A binder to this site on bacterial acylphosphatase has to cover a mixed surface. Two helices expose tryptophan, valine, methionine and leucine among glutamates and arginines, posing the problem of how to bury nonpolar groups without stranding the charges beside them.

The target sequence was: MRTYQADVDGRVQGVCFRAWTREVARMLGVRGYVRNRADGRVRVVAQGDEQALERLARELRRGAPLARVSEVREEYIESEEVFKNFEVRY

The starting binder was a nanobody (VHH): QVQLQESGGGLVQAGGSLRLSCAASGSISRFNVLGWYRQAPGKQRELVAVIFYGNAHYADSVKGRFTISRDNAKNTVYLQMDSLRPEDTAVYYCNARLTVLSDESYWGQGTQVTVSS

A model of the two together, with the target as the first chain:
């Protein structure tokens, strides 16, 4: 399954970024997950229509209202995991 | 279309409290993102507190001191500000958005809060 993967850097933890990402993903019909990384970044993994993923990528660069995004490193990967919803992972 | 009007700002001594109100010209029950921003002279505007799909979230600088709430019956959003500090001095703006993806957002005109030491 072609899968979007991003690592979002900046002031992105403790600022409702994961909850915000879930709501964006739900509205776009995107499946996957978002989680905090130990290094202070936020990992987003997503599957969905190309247009929906492009919109998600733009929203991640803008960031949640309390966040300050400095960089988004993104790529498409092949994954055997298929997501049926979008969740916050801890 | 909704118009927002802030009130409740003023001059207060450090350690004091203020309650800001944001009155809307129409129903706010449809808005999933309701927030308070502030802008101090020479600084970028920053989000202070937000009710985000029913849950309140706060900037680290105000956690434990500020409380955001809404009263849908009165079409009003509040910001209770306790233990005020001089660095809280700013113009405070109310903002409303229907969803996280809405390009349309509604802003008030702002209310000045000045905290003297």
């Amino acid at each position: 399954m072609r899968t979007y993967q991003a690592d979002v850097d900046g002031r992105v933890q403790g600022v409702c970024f994961r909850a915000w990402t879930r709501e964006v993903a739900r509205m776009l019909g995107v499946r996957g997950y978002v989680r905090n990384r130990a290094d202070g970044r936020v990992r987003v993994v997503a599957q969905g229509d190309e247009q929906a993923l492009e919109r998600l990528a733009r929203e991640l660069r803008r960031g949640a209202p309390l966040a300050r995004v400095s960089e988004v490193r993104e790529e498409y990967i092949e994954s055997e995991e298929v997501f049926k919803n979008f969740e916050v992972r801890y | 279309q909704v118009q927002l009007q802030e009130s409740g700002g003023g001059l207060v001594q450090a350690g004091g409290s203020l309650r800001l109100s944001c009155a809307a010209s129409g129903s706010i029950s449809r808005f999933n993102v309701l927030g308070w921003y502030r802008q101090a002279p020479g600084k970028q505007r920053e989000l202070v507190a937000v009710i985000f799909y029913g849950n309140a979230h706060y900037a680290d600088s105000v956690k434990g001191r500020f409380t955001i709430s809404r009263d849908n019956a009165k079409n009003t959003v509040y910001l209770q500000m306790d233990s005020l500090r001089p660095e809280d001095t700013a113009v405070y703006y109310c903002n409303a958005r229907l969803t996280v993806l809405s390009d349309e957002s509604y802003w008030g005109q702002g209310t000045q809060v000045t905290v003297s030491s």

Residues are numbered sequentially along each chain, not by an antibody scheme. All structures and outcomes here were computed, and none was measured.

In the starting model, the nanobody's CDR2 loop placed F52 against target A19, W20 and E23, while CDR3 laid T99, V100 and L101 along the helices. Framework residue L47 rested on target P65 and L66. Each mutant was made from, and compared with, the best design so far, called the parent.

## Mutant 1

Y53->R/V100->I was predicted to be harmful. In the parent, binder Y53 lay against target E23, and binder V100 fitted against W20, E23 and V24. The mutant could not be placed reliably on the target. Isoleucine may have crowded the valine's site, or arginine may have been a poor replacement for the ring despite the nearby acid.

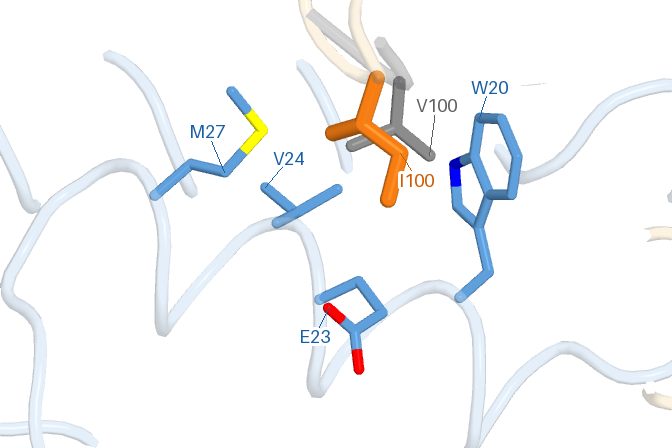
V100->I, with the old side chain in gray, the new one in orange, and target W20, E23, V24 and M27 in blue. Each close-up shows one of several predicted models, with close polar atoms joined by dashes; the text follows the consensus of the predictions, so the two can differ.

## Mutant 2

F52->R/L101->Y was predicted to destabilize the complex severely. Binder F52 had covered target A19 and W20, while binder L101 had nestled among V24, M27, L28 and E59. No dependable binding geometry emerged. A charge on one largely nonpolar patch and a bulky ring on the other were both plausible causes.

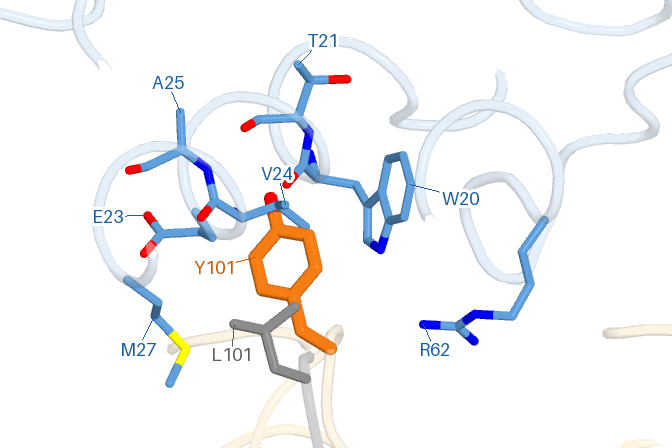
L101->Y, overlaid on the parent's pose, near target W20, E23, V24, M27 and R62.

## Mutant 3

Another pair at these positions, F52->V/L101->D, was predicted to be very harmful, and its placement was uncertain. Valine probably could not span the surface that phenylalanine had covered. Aspartate would have brought a negative charge against target V24 and L28, close to the like charge of E59.

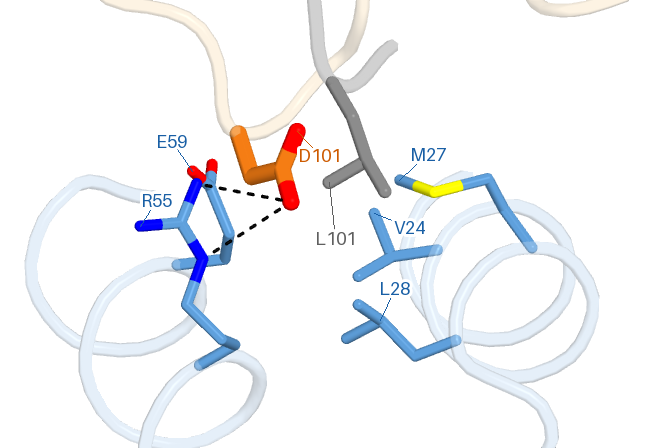
L101->D beside target V24, M27, L28, R55 and E59.

## Mutant 4

The single mutation V100->N was predicted to destabilize the complex. Besides its side-chain packing, binder V100 had formed a backbone hydrogen bond to target R62. Asparagine could in principle keep that bond, so the likelier problem was a polar amide against target W20 and V24, although no reliable model was available to confirm this.

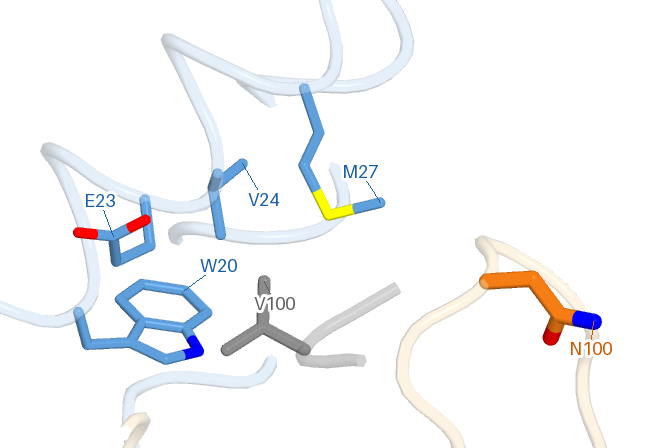
V100->N, superimposed on the parent's pose, with target W20, E23, V24 and M27.

## Mutant 5

F52->D/A59->D was predicted to do substantial harm, and left the binding mode unresolved. Binder A59 had only grazed target L66, whereas F52 had been well engaged. Suspicion therefore fell mainly on binder D52, which would replace a nonpolar ring with an acid next to target E23, but the two mutations were not separated.

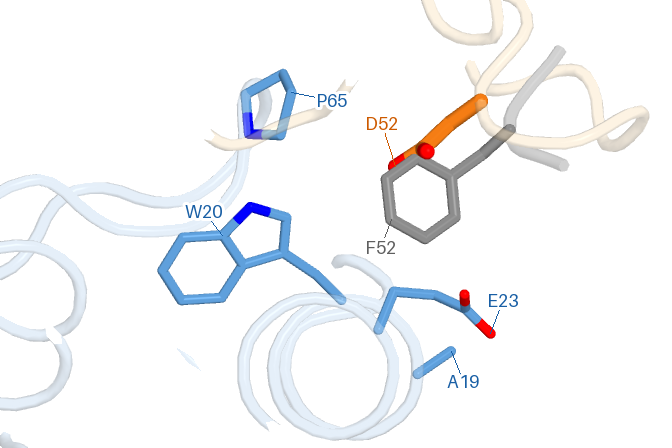
F52->D with target A19, W20, E23 and P65.

## Mutant 6

A large destabilization was predicted for L101->Y/D103->S, with no trustworthy arrangement of the two proteins. Binder D103 had made only marginal contact with target R55. Tyrosine at 101 had now appeared in two poor mutants, suggesting that its size or hydroxyl group was ill suited to the leucine's site between the helices.

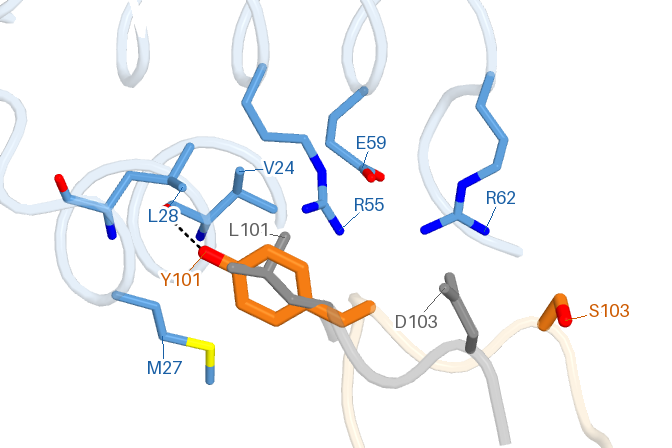
L101->Y/D103->S near target V24, M27, L28, R55, E59 and R62.

## Mutant 7

H57->W/L101->E was predicted to be strongly harmful. Binder H57 had rested on target C16, where tryptophan may have been too large. Glutamate at 101, like aspartate, would have faced nonpolar target residues and E59. Both explanations were inferred from the parent, because the mutant's contacts could not be established.

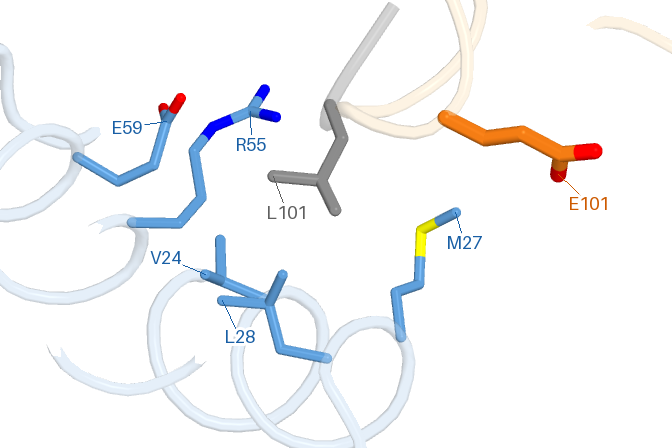
L101->E, laid over the parent's pose, among target V24, M27, L28, R55 and E59.

## Mutant 8

Y53->G/R97->S was predicted to stabilize the complex. Glycine gave up most of the contact with target E23, and serine, which found no steady partner, removed a positive charge from beside target R62. Elsewhere, binder L101 exchanged target M27 and L28 for R55, and binder D103 gained a salt bridge to R55.

Relief of repulsion, greater freedom in CDR2 or the new ion pair could each have contributed. This mutant became the parent.

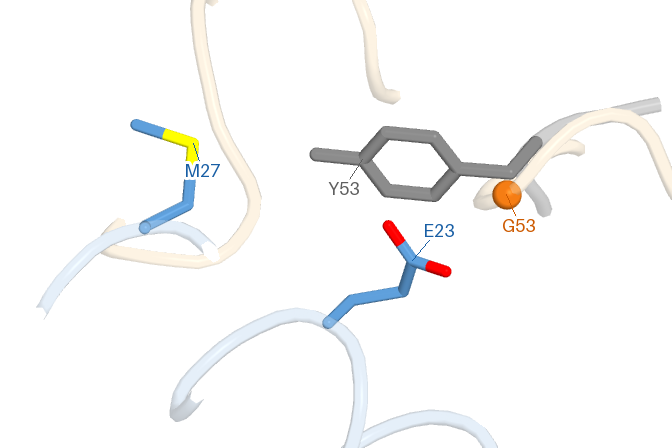
Y53->G beside target E23 and M27.

## Mutant 9

A59->G/L101->F was predicted to be harmful. The phenylalanine reached target M27 and L28 and still touched R55 and E59, but it lacked leucine's contact with V24 and backbone hydrogen bond to R55. Binder V100 traded packing on target W20 for a backbone hydrogen bond to it, and binder D103 gained a salt bridge to R62. Glycine lost the faint contact with target L66. The larger ring may have shifted CDR3 into a poorer fit.

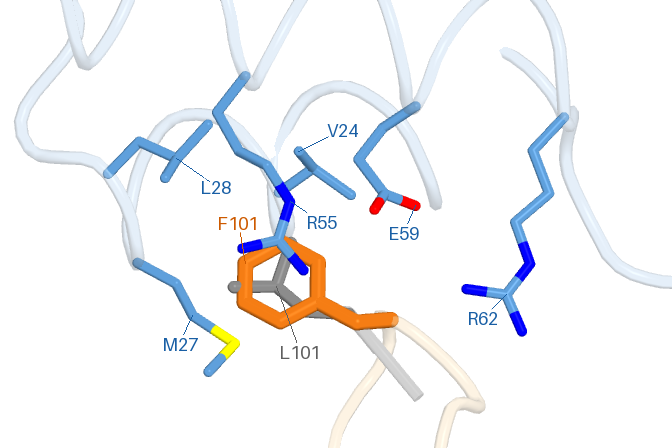
L101->F among target V24, M27, L28, R55, E59 and R62.

## Mutant 10

With T99->M/D103->Y, the complex was predicted to become less stable, and no convincing pose was found. Tyrosine could not preserve the salt bridge from binder D103 to target R55, and methionine may have been too long where binder T99 had met target M27.

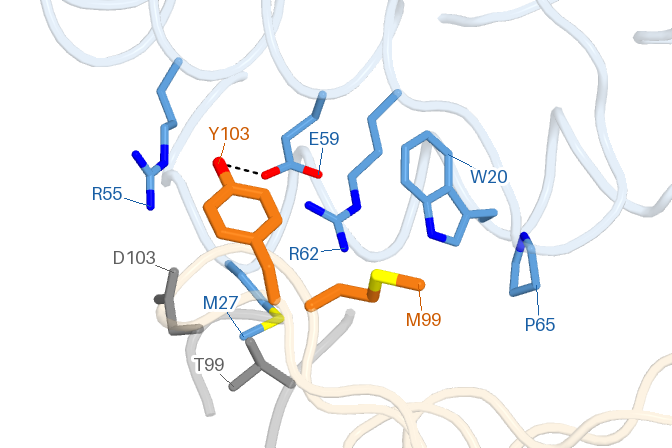
T99->M/D103->Y with target W20, M27, R55, E59 and R62.

## Mutant 11

On its own, F52->S was predicted to be very harmful. A small hydroxyl-bearing side chain replaced the ring that had covered target A19, W20 and E23, and the nanobody no longer docked consistently. This isolated position 52 as important, most likely for the nonpolar surface it buried.

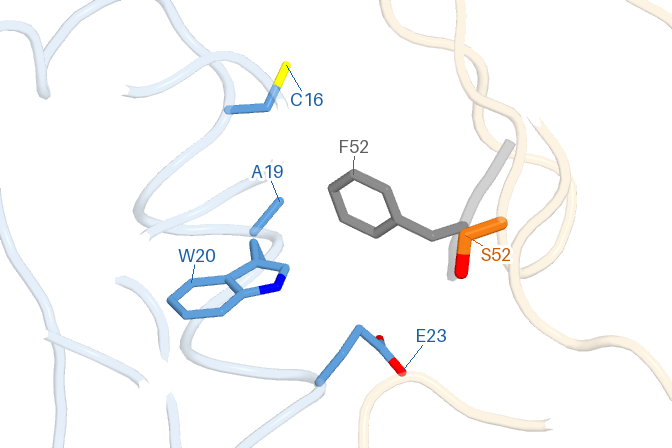
F52->S, overlaid on the parent's pose, near target C16, A19, W20 and E23.

## Mutant 12

G53->R/V100->N was predicted to destabilize the complex greatly and gave no dependable structure. Asparagine at 100 had already been unfavorable alone, presumably through poorer packing on target W20 and V24. Arginine at 53 may have added to the cost, but the parent differed from that of mutant 4, so its share was uncertain.

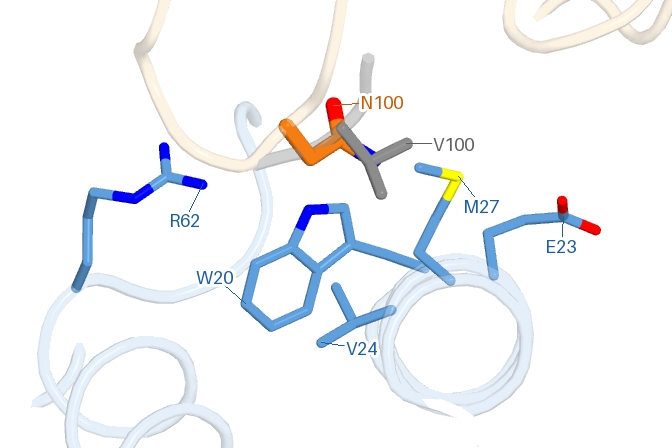
V100->N, placed on the parent's pose, beside target W20, E23, V24, M27 and R62.

## Mutant 13

The pair H57->Y/V100->L was predicted to be harmful. Binder Y57 added target A19 to its contact with C16, L100 added target M27, and L101 regained M27 and L28. The salt bridge from binder D103 to target R55 disappeared. These contacts did not clearly explain the result, but broader packing was evidently no guarantee of improvement.

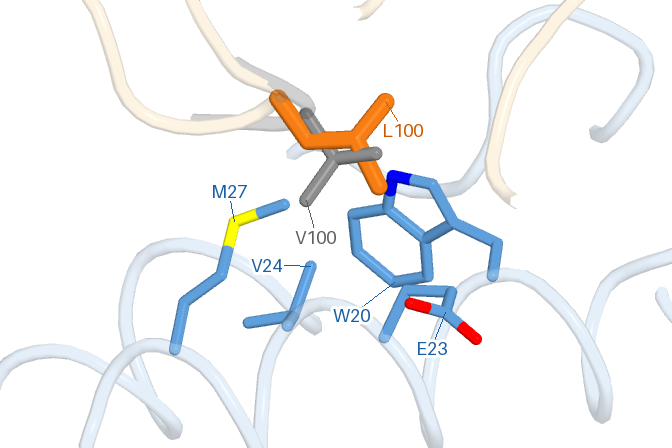
V100->L against target W20, E23, V24 and M27.

## Mutant 14

Severe destabilization was predicted for L101->R/D103->S, whose position on the target remained undefined. Arginine would have put a positive charge against target V24 and beside R55, just as serine removed the acid that had paired with R55. Both packing and electrostatics probably suffered.

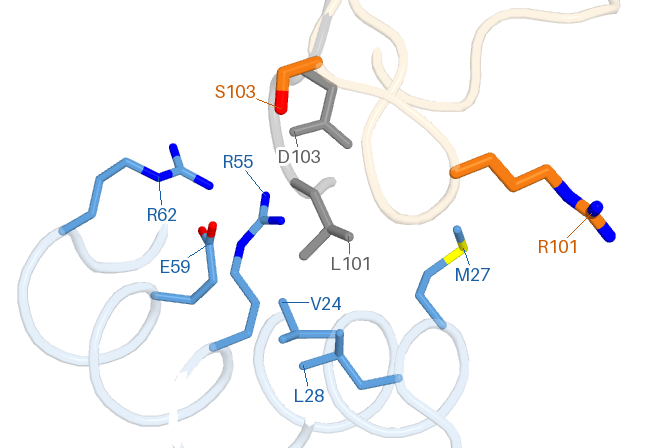
L101->R/D103->S, superimposed on the parent's pose, with target V24, M27, L28, R55, E59 and R62.

## Mutant 15

T99->N was predicted to be helpful. Asparagine lay against target M27, as threonine had, while binder L101 recovered M27 and L28 and binder D103 lost its salt bridge to R55. The mutation may have helped CDR3 settle on the helices, although mutant 13 showed the same shifts without a benefit, so they were not a full explanation. N99 joined G53 and S97 in the new parent.

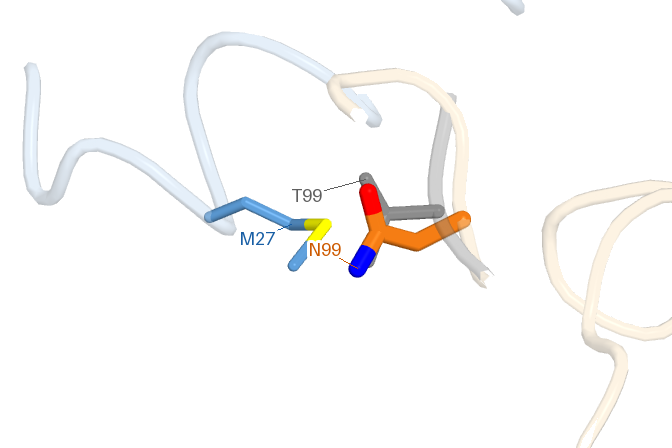
T99->N next to target M27.

## Mutant 16

F52->I/H57->F was predicted to destabilize the complex. Isoleucine kept target A19 and E23 but lost W20, and the ring at binder position 57 moved from target C16 to A19. Either loss could have mattered. Isoleucine branches close to the backbone, which may have limited its reach toward the tryptophan.

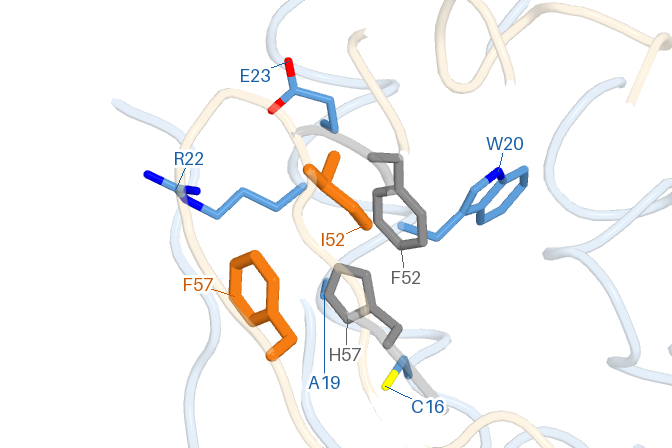
F52->I/H57->F with target C16, A19, W20, R22 and E23.

## Mutant 17

F52->L/S97->R was predicted to stabilize the complex. Leucine retained target A19 and W20 without pressing on the charged E23. The restored binder R97 now lay against W20, although it was again near target R62. Binder H57 gained target A19, and binder D60 met target G14, forming a hydrogen bond between their backbones.

Fuller coverage of W20 may have outweighed the repulsion between the arginines, but neither mutation could be credited alone. Both were kept.

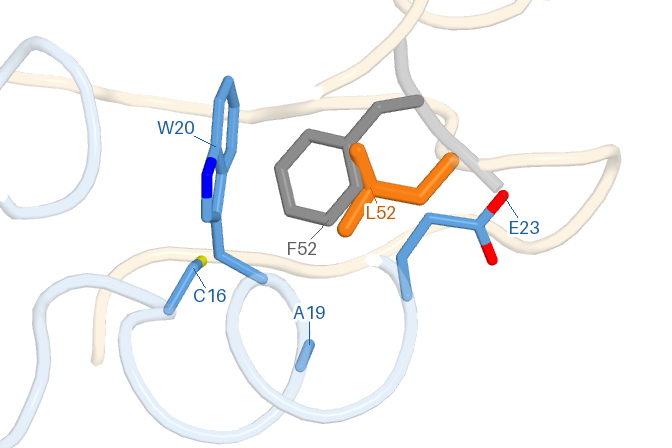
F52->L beside target C16, A19, W20 and E23.

## What the target favored

Mutant 17 was the best design overall, with a complex predicted to be far more stable than the starting one. Because position 97 had reverted, its net mutations were F52->L/Y53->G/T99->N.

Its sequence was: QVQLQESGGGLVQAGGSLRLSCAASGSISRFNVLGWYRQAPGKQRELVAVILGGNAHYADSVKGRFTISRDNAKNTVYLQMDSLRPEDTAVYYCNARLNVLSDESYWGQGTQVTVSS

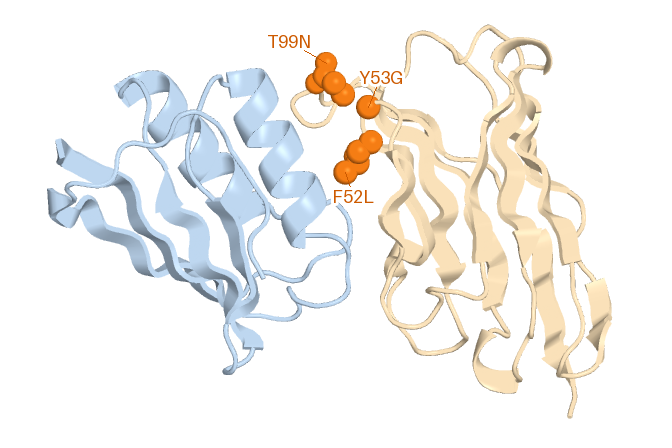
The final complex, with the target in pale blue, the binder in pale orange and the side chains that differ from the start as orange spheres.

In the final model, the nanobody's framework lay along the target's loops. Binder Y37, R45 and L47 gathered around target L66, binder Q44 and R45 formed hydrogen bonds to R68, and binder E46 paired with R11. These positions were never varied.

The predictions favored moderately sized nonpolar side chains at the center of the interface: leucine at binder position 52 over target A19 and W20, valine at 100 against W20 and V24, and leucine at 101 among V24, M27 and L28. Phenylalanine also served at 52. Around this core, the preferred combination was glycine at 53, histidine at 57, asparagine at 99, arginine at 97 against target W20, and aspartate at 103, which finally paired with target R62.

The predictions disfavored polar or charged residues at 52, 100 and 101, as well as mutants with β-branched residues at 52 or larger side chains at 57, 100 and 101. Only F52->S and V100->N isolated such a penalty, so the other cautions rested on paired mutations. Overall, the models favored a close nonpolar fit to the helices over added bulk.